The target is OrfD from the bacterium Brachyspira hyodysenteriae, or possibly one domain of that protein. The binder is an antibody Fv, with residues numbered sequentially along each of its heavy and light chains.

Target sequence: MYLPIAEKKKQQLIAKYNIEKEIIALENVILNKPSIIETDQFYTINGHKFPIYKRSSSAIFSSNICLKDQLILFFIRCNDKVLFTDIKFEE

Starting design: VH: QVQLVQSGSEVKKPGASVKVSCKASGYTFDDSIYSWVRQAPGQGLEWMGWILPFFDEPKYGNNLQGRVTVTTDTSTATAYMEVRSLTSDDTAVYYCARDDIDDEVEDDIVWGQGTLVTVSS VL: DVVMTQSPLSLPVTLGQPASISCRSSQSLEESDGETDLNWFQQRPGQSPRRLIYKASERASGVPDRFSGSGSGTTFTLKISRVEAEDVGIYYCMQSFQEHSTFGQGTKVEIK

Structure prediction before any mutation:
Amino acid sequence: MYLPIAEKKKQQLIAKYNIEKEIIALENVILNKPSIIETDQFYTINGHKFPIYKRSSSAIFSSNICLKDQLILFFIRCNDKVLFTDIKFEE
Amino acid sequence: QVQLVQSGSEVKKPGASVKVSCKASGYTFDDSIYSWVRQAPGQGLEWMGWILPFFDEPKYGNNLQGRVTVTTDTSTATAYMEVRSLTSDDTAVYYCARDDIDDEVEDDIVWGQGTLVTVSS
Amino acid sequence: DVVMTQSPLSLPVTLGQPASISCRSSQSLEESDGETDLNWFQQRPGQSPRRLIYKASERASGVPDRFSGSGSGTTFTLKISRVEAEDVGIYYCMQSFQEHSTFGQGTKVEIK
């Protein structure tokens, strides 16, 4: 699941760069094997602070995807759930 | 159009429980924050607890000493609040409120119409 | 719990004149990123509450620009530049800094 503003950014990046397949691949890496990098940032919900994590496309082990670290997903976790808070794509 | 419709007023005896429903329409249920606030007659607002349905982990204030349970049912887009071991001090109008989890998007909080719960012997 | 203290508790006002309501918190409401977790709510007679201000100074959608919020740390102010008849009601500050939000006692605004 994405925050509404992150979902809008995702759709804009798909439309501009045609990278939906790459985004899905990175989502699957995060959801299945979260070898993750904790940032120094927090996302706060009603006073509860969730550490923000990130992963870049360099985590994808697929011969069909050559984005290096251009694609980055940011997310928070609770229990077994992941909520994507931001998405970036470096040209 | 975002709307919250609460269940009707209730009269309870001391020691009973009450469960108030808050049905949401017009938006995605899982990515919204649902809070419960009560107001005793002639008194101010008192925050009770909140939940994010996607994480399914409620948070509560200390003021109700573990007597409150907040839950959700995603299949019906309904939030619930239950108060156990009622006393006359629990007589109040109970409100549900919905807020967006995205701090960067400014949205209005949507409030339910309120549910009067009267506790009398 | 963070205690929120409002002053005054009763505020009779004259139409067209300014009004000011103070709120003080028992601890700082400032996050490490500089955001301030202070909200102002209005409750008109017989109605559900309505958010006027969030982040201490940001007006909520649809709130007239005669309402403004200011302050930081532990001291906050809600101002109405020109009071109108529909501004009658009770005004609450609320901290959302802790996961257990708390309200001030309320300030009843009424026309003289």

The site on OrfD includes the N-terminal stretch from M1 to I5, two strands joined by a short loop from Y43 to F50, and a mostly strand segment from I76 to L83. All structures and binding effects described here are computed, not measured. The starting design has no reliably modelled pose on the target, and it serves as the best design so far until a mutant surpasses it.

## Mutant 1: heavy I101T

Replacing heavy I101 with threonine in CDR-H3 reduces predicted binding. Threonine keeps the branched shape but is smaller and more polar, so hydrophobic bulk may matter here. Neither design has a dependable pose against which to check this.

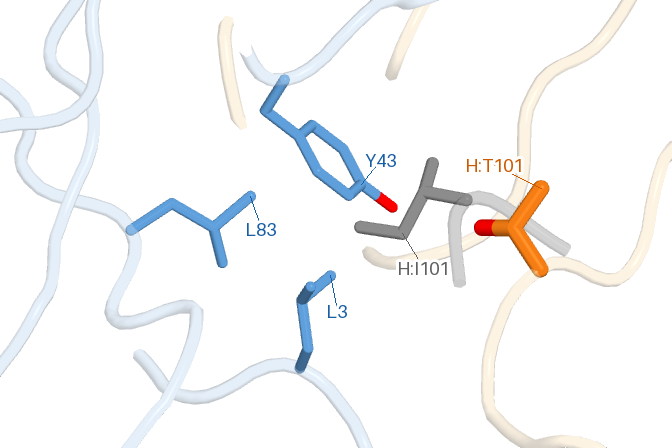
Heavy I101T is shown with target L3, Y43 and L83, with the old side chain in gray, the new one in orange and target residues in blue. In every panel, a dashed line is a polar contact in that particular model; the text follows the consensus of the predictions, so the two can differ.

## Mutant 2: heavy L52Q and light F97M

Heavy L52Q in CDR-H2 and light F97M in CDR-L3 together reduce predicted binding. One makes a hydrophobic side chain polar, and the other removes an aromatic ring. The pose remains uncertain, and their effects cannot be separated.

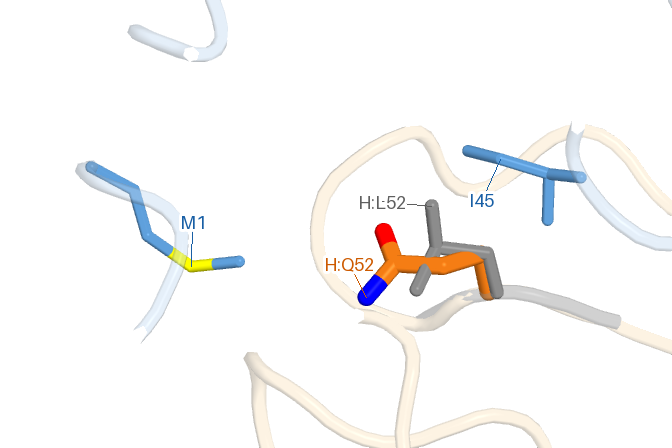
Heavy L52Q is shown with target M1 and I45.

## Mutant 3: heavy D30G and F55Y

With heavy D30G in CDR-H1 and heavy F55Y in CDR-H2, predicted binding is reduced. Glycine removes a charge and frees the backbone, while tyrosine adds a hydroxyl. No trustworthy contacts are available, and either change could be responsible.

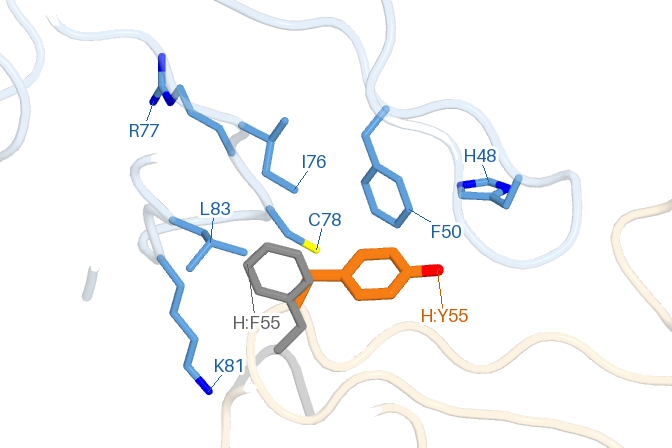
Heavy F55Y is shown with target residues including F50, I76, C78 and L83.

## Mutant 4: light E99I

Light E99I in CDR-L3 reduces predicted binding. Isoleucine lacks the charge and hydrogen bonding ability of glutamate, which may be useful here, although the pose is too uncertain to identify a lost partner.

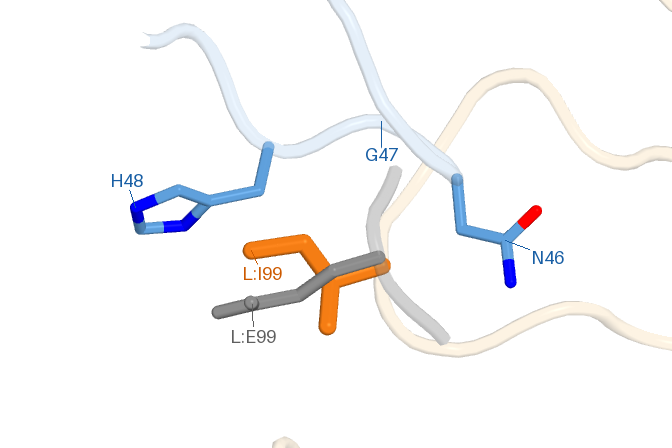
Light E99I is shown with target N46, G47 and H48.

## Mutant 5: heavy I33L and light E99Y

Combining heavy I33L in CDR-H1 with light E99Y reduces predicted binding, again without a reliable pose. Both mutants lacking light E99 thus fare poorly, but here the altered branching at heavy 33 could also contribute.

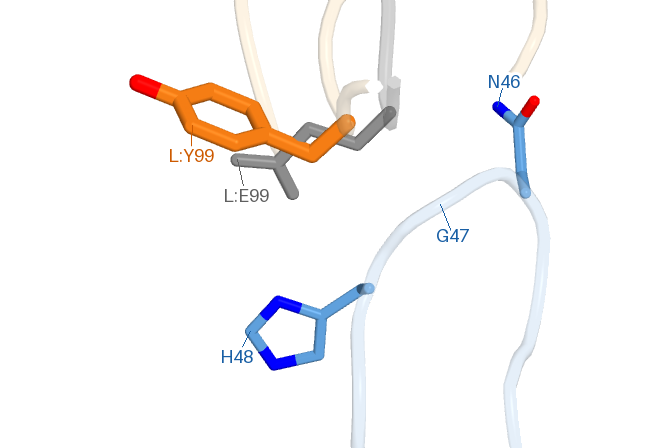
Light E99Y is shown with target N46, G47 and H48.

## Mutant 6: heavy V105L

Heavy V105L in CDR-H3 leaves predicted binding essentially unchanged. This mutant does yield a usable pose, in which the longer leucine rests against target P4. That contact brings no clear advantage, and the replacement is not kept.

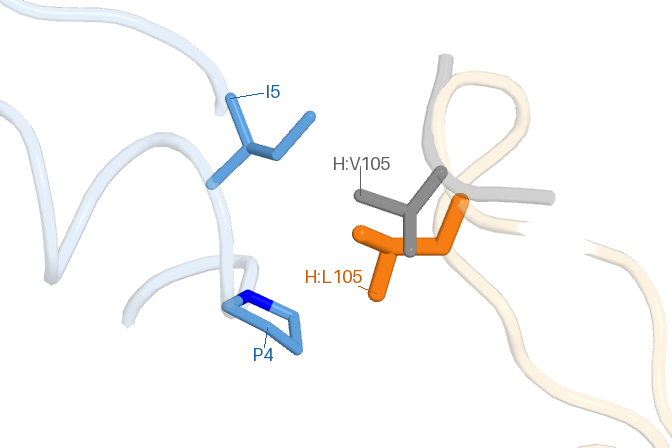
Heavy V105L is shown with target P4 and I5.

## Mutant 7: heavy F55Y

Made on its own, heavy F55Y reduces predicted binding, so mutant 3 need not owe its result to heavy D30G. The added hydroxyl may be poorly accommodated, though no dependable contacts confirm this.

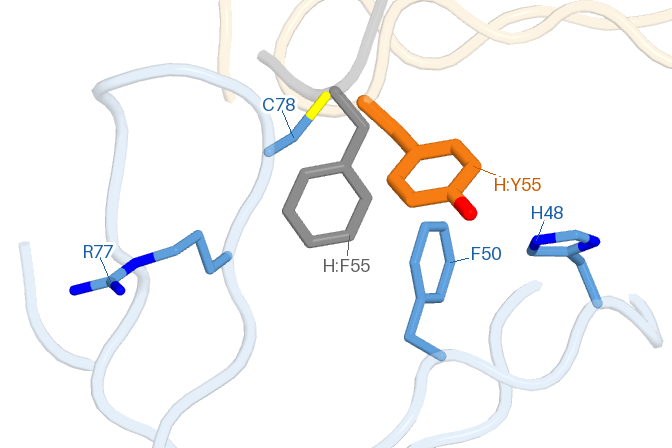
Heavy F55Y is shown with target H48, F50, R77 and C78, with the old binder laid onto the new pose.

## Mutant 8: light E31D

After light E31D in CDR-L1, predicted binding is about the same. Aspartate keeps the negative charge on a shorter side chain and makes no consistent contact with the target. Glutamate stays.

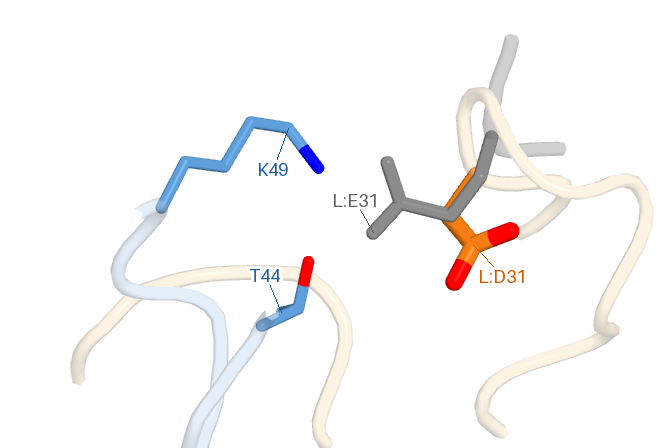
Light E31D is shown with target T44 and K49.

## Mutant 9: heavy F55W

Heavy F55W reduces predicted binding and leaves the pose unresolved. Tryptophan, like tyrosine, is aromatic but larger than phenylalanine and bears a polar group. Either feature might interfere.

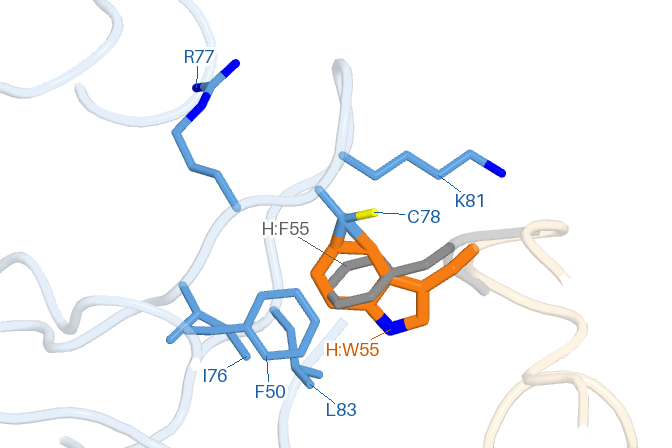
Heavy F55W is shown with target residues including F50, I76, C78 and L83.

## Mutant 10: heavy F55L

With heavy F55L, predicted binding is reduced and the pose is still unreliable. Leucine is smaller and nonpolar, so excess size or polarity cannot explain all three replacements. Together they suggest a preference for the particular size and flat shape of phenylalanine.

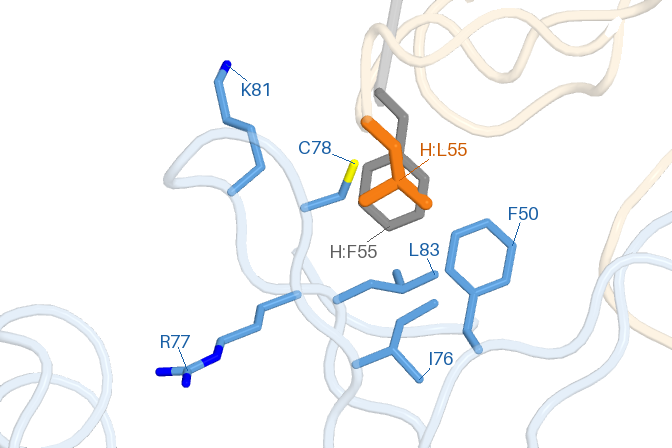
Heavy F55L is shown with target residues including F50, I76, C78 and L83.

## Mutant 11: light S101H

Light S101H in CDR-L3 improves predicted binding. Whereas the serine design could not be placed reliably, the histidine lies against target N46 and hydrogen bonds to its backbone. Its polar ring reaches farther than serine's hydroxyl and plausibly helps anchor this loop of the target. The mutant becomes the best design so far.

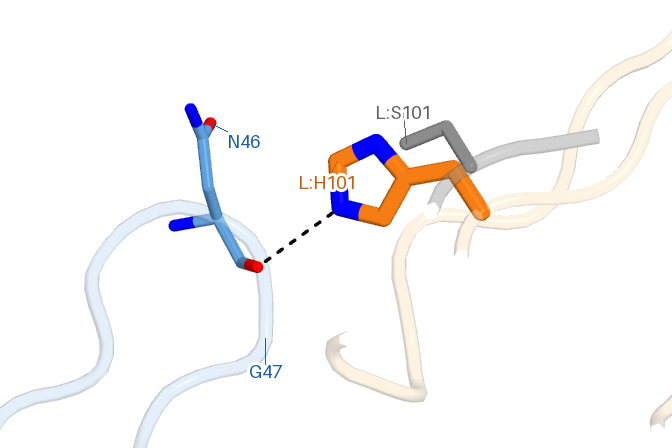
Light S101H is shown with target N46 and G47.

## Mutant 12: heavy F54Y and E57F

Two CDR-H2 replacements, heavy F54Y and E57F, together improve predicted binding. Heavy F54 already packs against target M1, K81 and V82 and forms a hydrogen bond to K81 through its own backbone. Tyrosine retains these interactions, reaches L83 and adds a hydrogen bond to the backbone of V82. At heavy 57, glutamate touches only target C78, whereas phenylalanine also covers H48 and F50, a largely nonpolar and aromatic patch that should suit a ring better than a charge.

Elsewhere, heavy W50 gains contact with target H48, heavy L52 with I45, and heavy D102 with L3. Neither replacement can be credited alone, and both are carried forward with light H101.

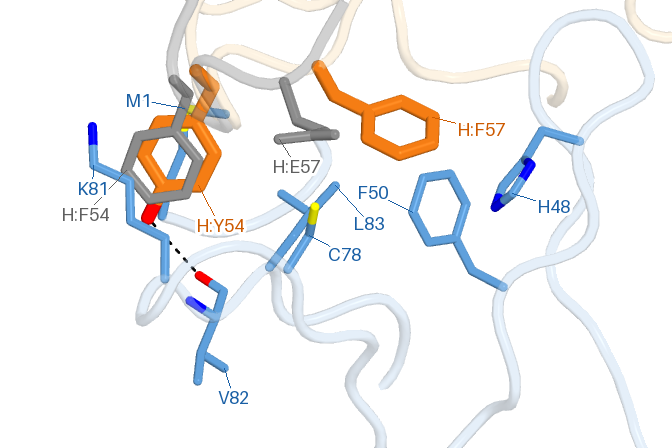
Heavy F54Y and E57F are shown with target M1, H48, F50, C78, K81, V82 and L83.

## Mutant 13: light E31D

In this new background, light E31D leaves predicted binding effectively unchanged. Glutamate forms a salt bridge with target K49, while the shorter aspartate has no lasting contact. The bridge therefore seems to contribute little. The replacement is not adopted.

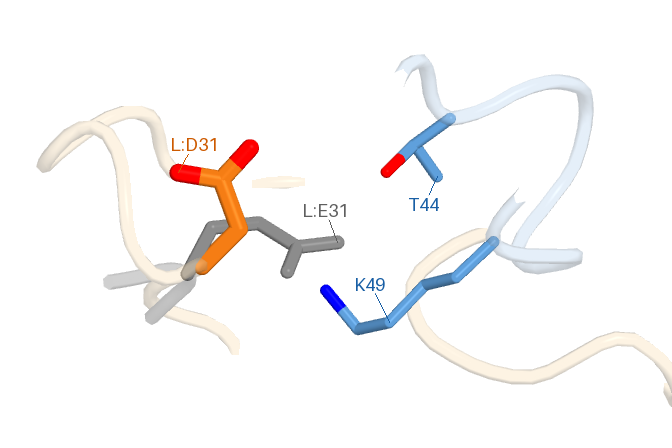
Light E31D is shown with target T44 and K49.

## Mutant 14: heavy L52E and light S96V

Pairing heavy L52E with light S96V in CDR-L3 greatly reduces predicted binding, and the pose is no longer reliable. In the best design so far, heavy L52 sits against target I45 and F50, while light S96 only grazes N46 and G47. Placing a charge against hydrophobic residues is a likely cause, consistent with the mutant carrying polar heavy Q52. Both mutants also alter the light chain, however, so this remains an inference.

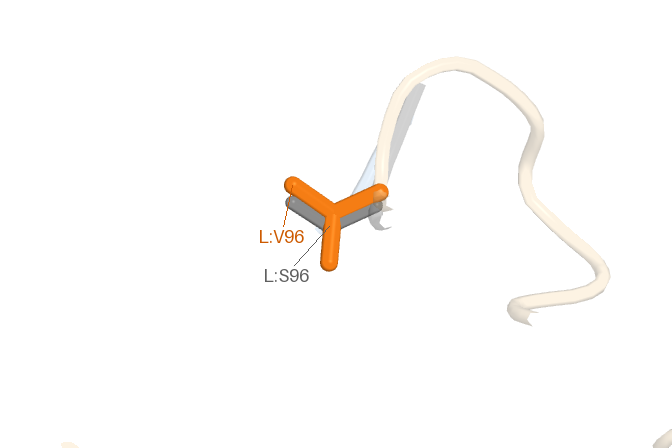
Light S96V is shown with the mutant laid onto the earlier design's pose, with no target residue close enough to draw.

## Mutant 15: heavy L52I

With heavy L52I, predicted binding is improved. Isoleucine contacts target I45 and F50 just as leucine does, and heavy V105 newly meets target I5. The unchanged partners at heavy 52 do not explain the gain, although branching nearer the backbone may give a better fit. This mutant becomes the best design so far.

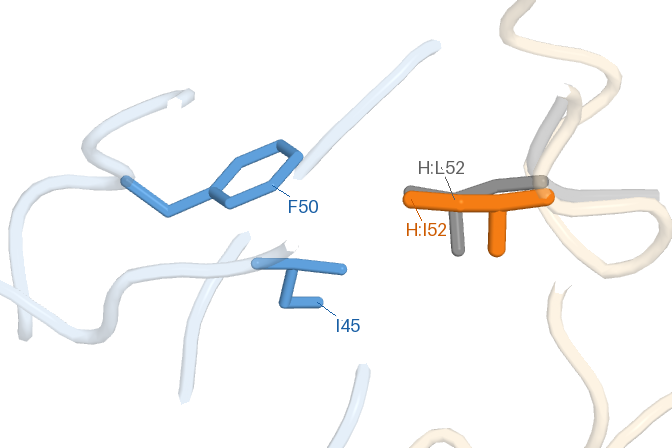
Heavy L52I is shown with target I45 and F50.

## Mutant 16: heavy I33V and D103Q

Heavy I33V, together with heavy D103Q in CDR-H3, leaves predicted binding roughly unchanged. The smaller valine only brushes target I45 and N46, where isoleucine packs. Glutamine keeps the hydrogen bond from the binder's backbone to target Y43, but trades aspartate's side-chain hydrogen bond for packing against that residue. Heavy V105 also loses contact with target I5. These changes may be minor or may offset each other, and neither replacement is kept.

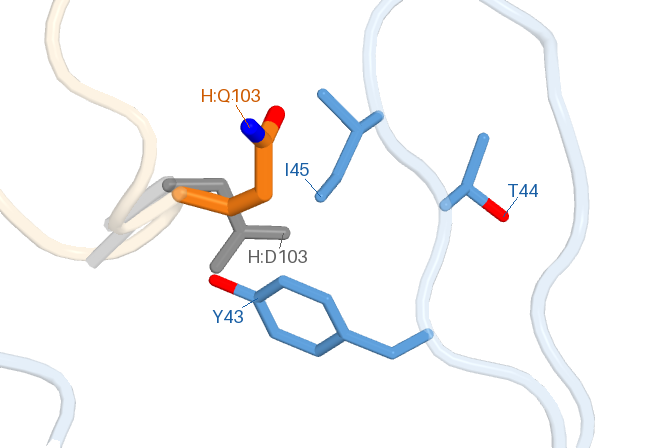
Heavy D103Q is shown with target Y43, T44 and I45.

## What the target asks of a binder

The best design overall is mutant 15, carrying heavy L52I, F54Y and E57F and light S101H. Its predicted binding is greatly improved over the start, and its interface is modelled with moderate confidence.

Final design: VH: QVQLVQSGSEVKKPGASVKVSCKASGYTFDDSIYSWVRQAPGQGLEWMGWIIPYFDFPKYGNNLQGRVTVTTDTSTATAYMEVRSLTSDDTAVYYCARDDIDDEVEDDIVWGQGTLVTVSS VL: DVVMTQSPLSLPVTLGQPASISCRSSQSLEESDGETDLNWFQQRPGQSPRRLIYKASERASGVPDRFSGSGSGTTFTLKISRVEAEDVGIYYCMQSFQEHHTFGQGTKVEIK

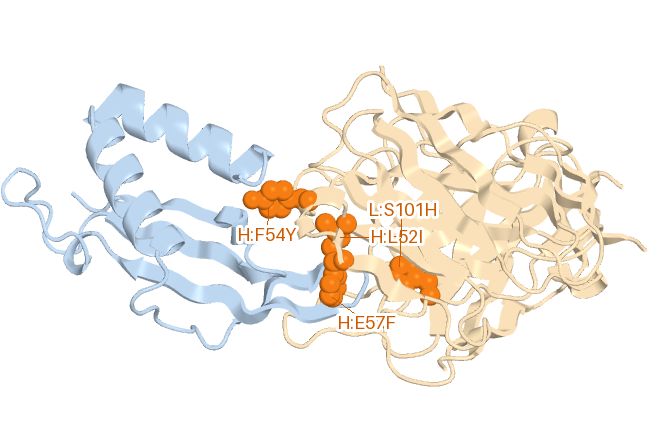
The final complex is shown with the target in pale blue, the binder in pale orange and side chains that differ from the start as orange spheres.

The predictions favor a hydrophobic, aromatic CDR-H2. Isoleucine at heavy 52 meets target I45 and F50, and phenylalanine at heavy 55 lies against F50, I76, C78, K81 and L83. Tyrosine at heavy 54 and phenylalanine at heavy 57 are favored as a pair, the first hydrogen bonding to the backbone of target M1 and V82 and the second covering H48, F50 and C78. In CDR-H3, heavy I101 adds packing on target I45, while heavy D102 and D103 hydrogen bond to I5 and Y43, respectively.

From the light chain, the predictions favor polar partners around the target's short loop: histidine at light 101 for N46, and glutamate at light 99, which hydrogen bonds to H48. The salt bridge from light E31 appears dispensable. They argue against tyrosine, tryptophan or leucine at heavy 55, threonine at heavy 101 and isoleucine at light 99, all tested in the starting design, and more tentatively against polar or charged side chains at heavy 52.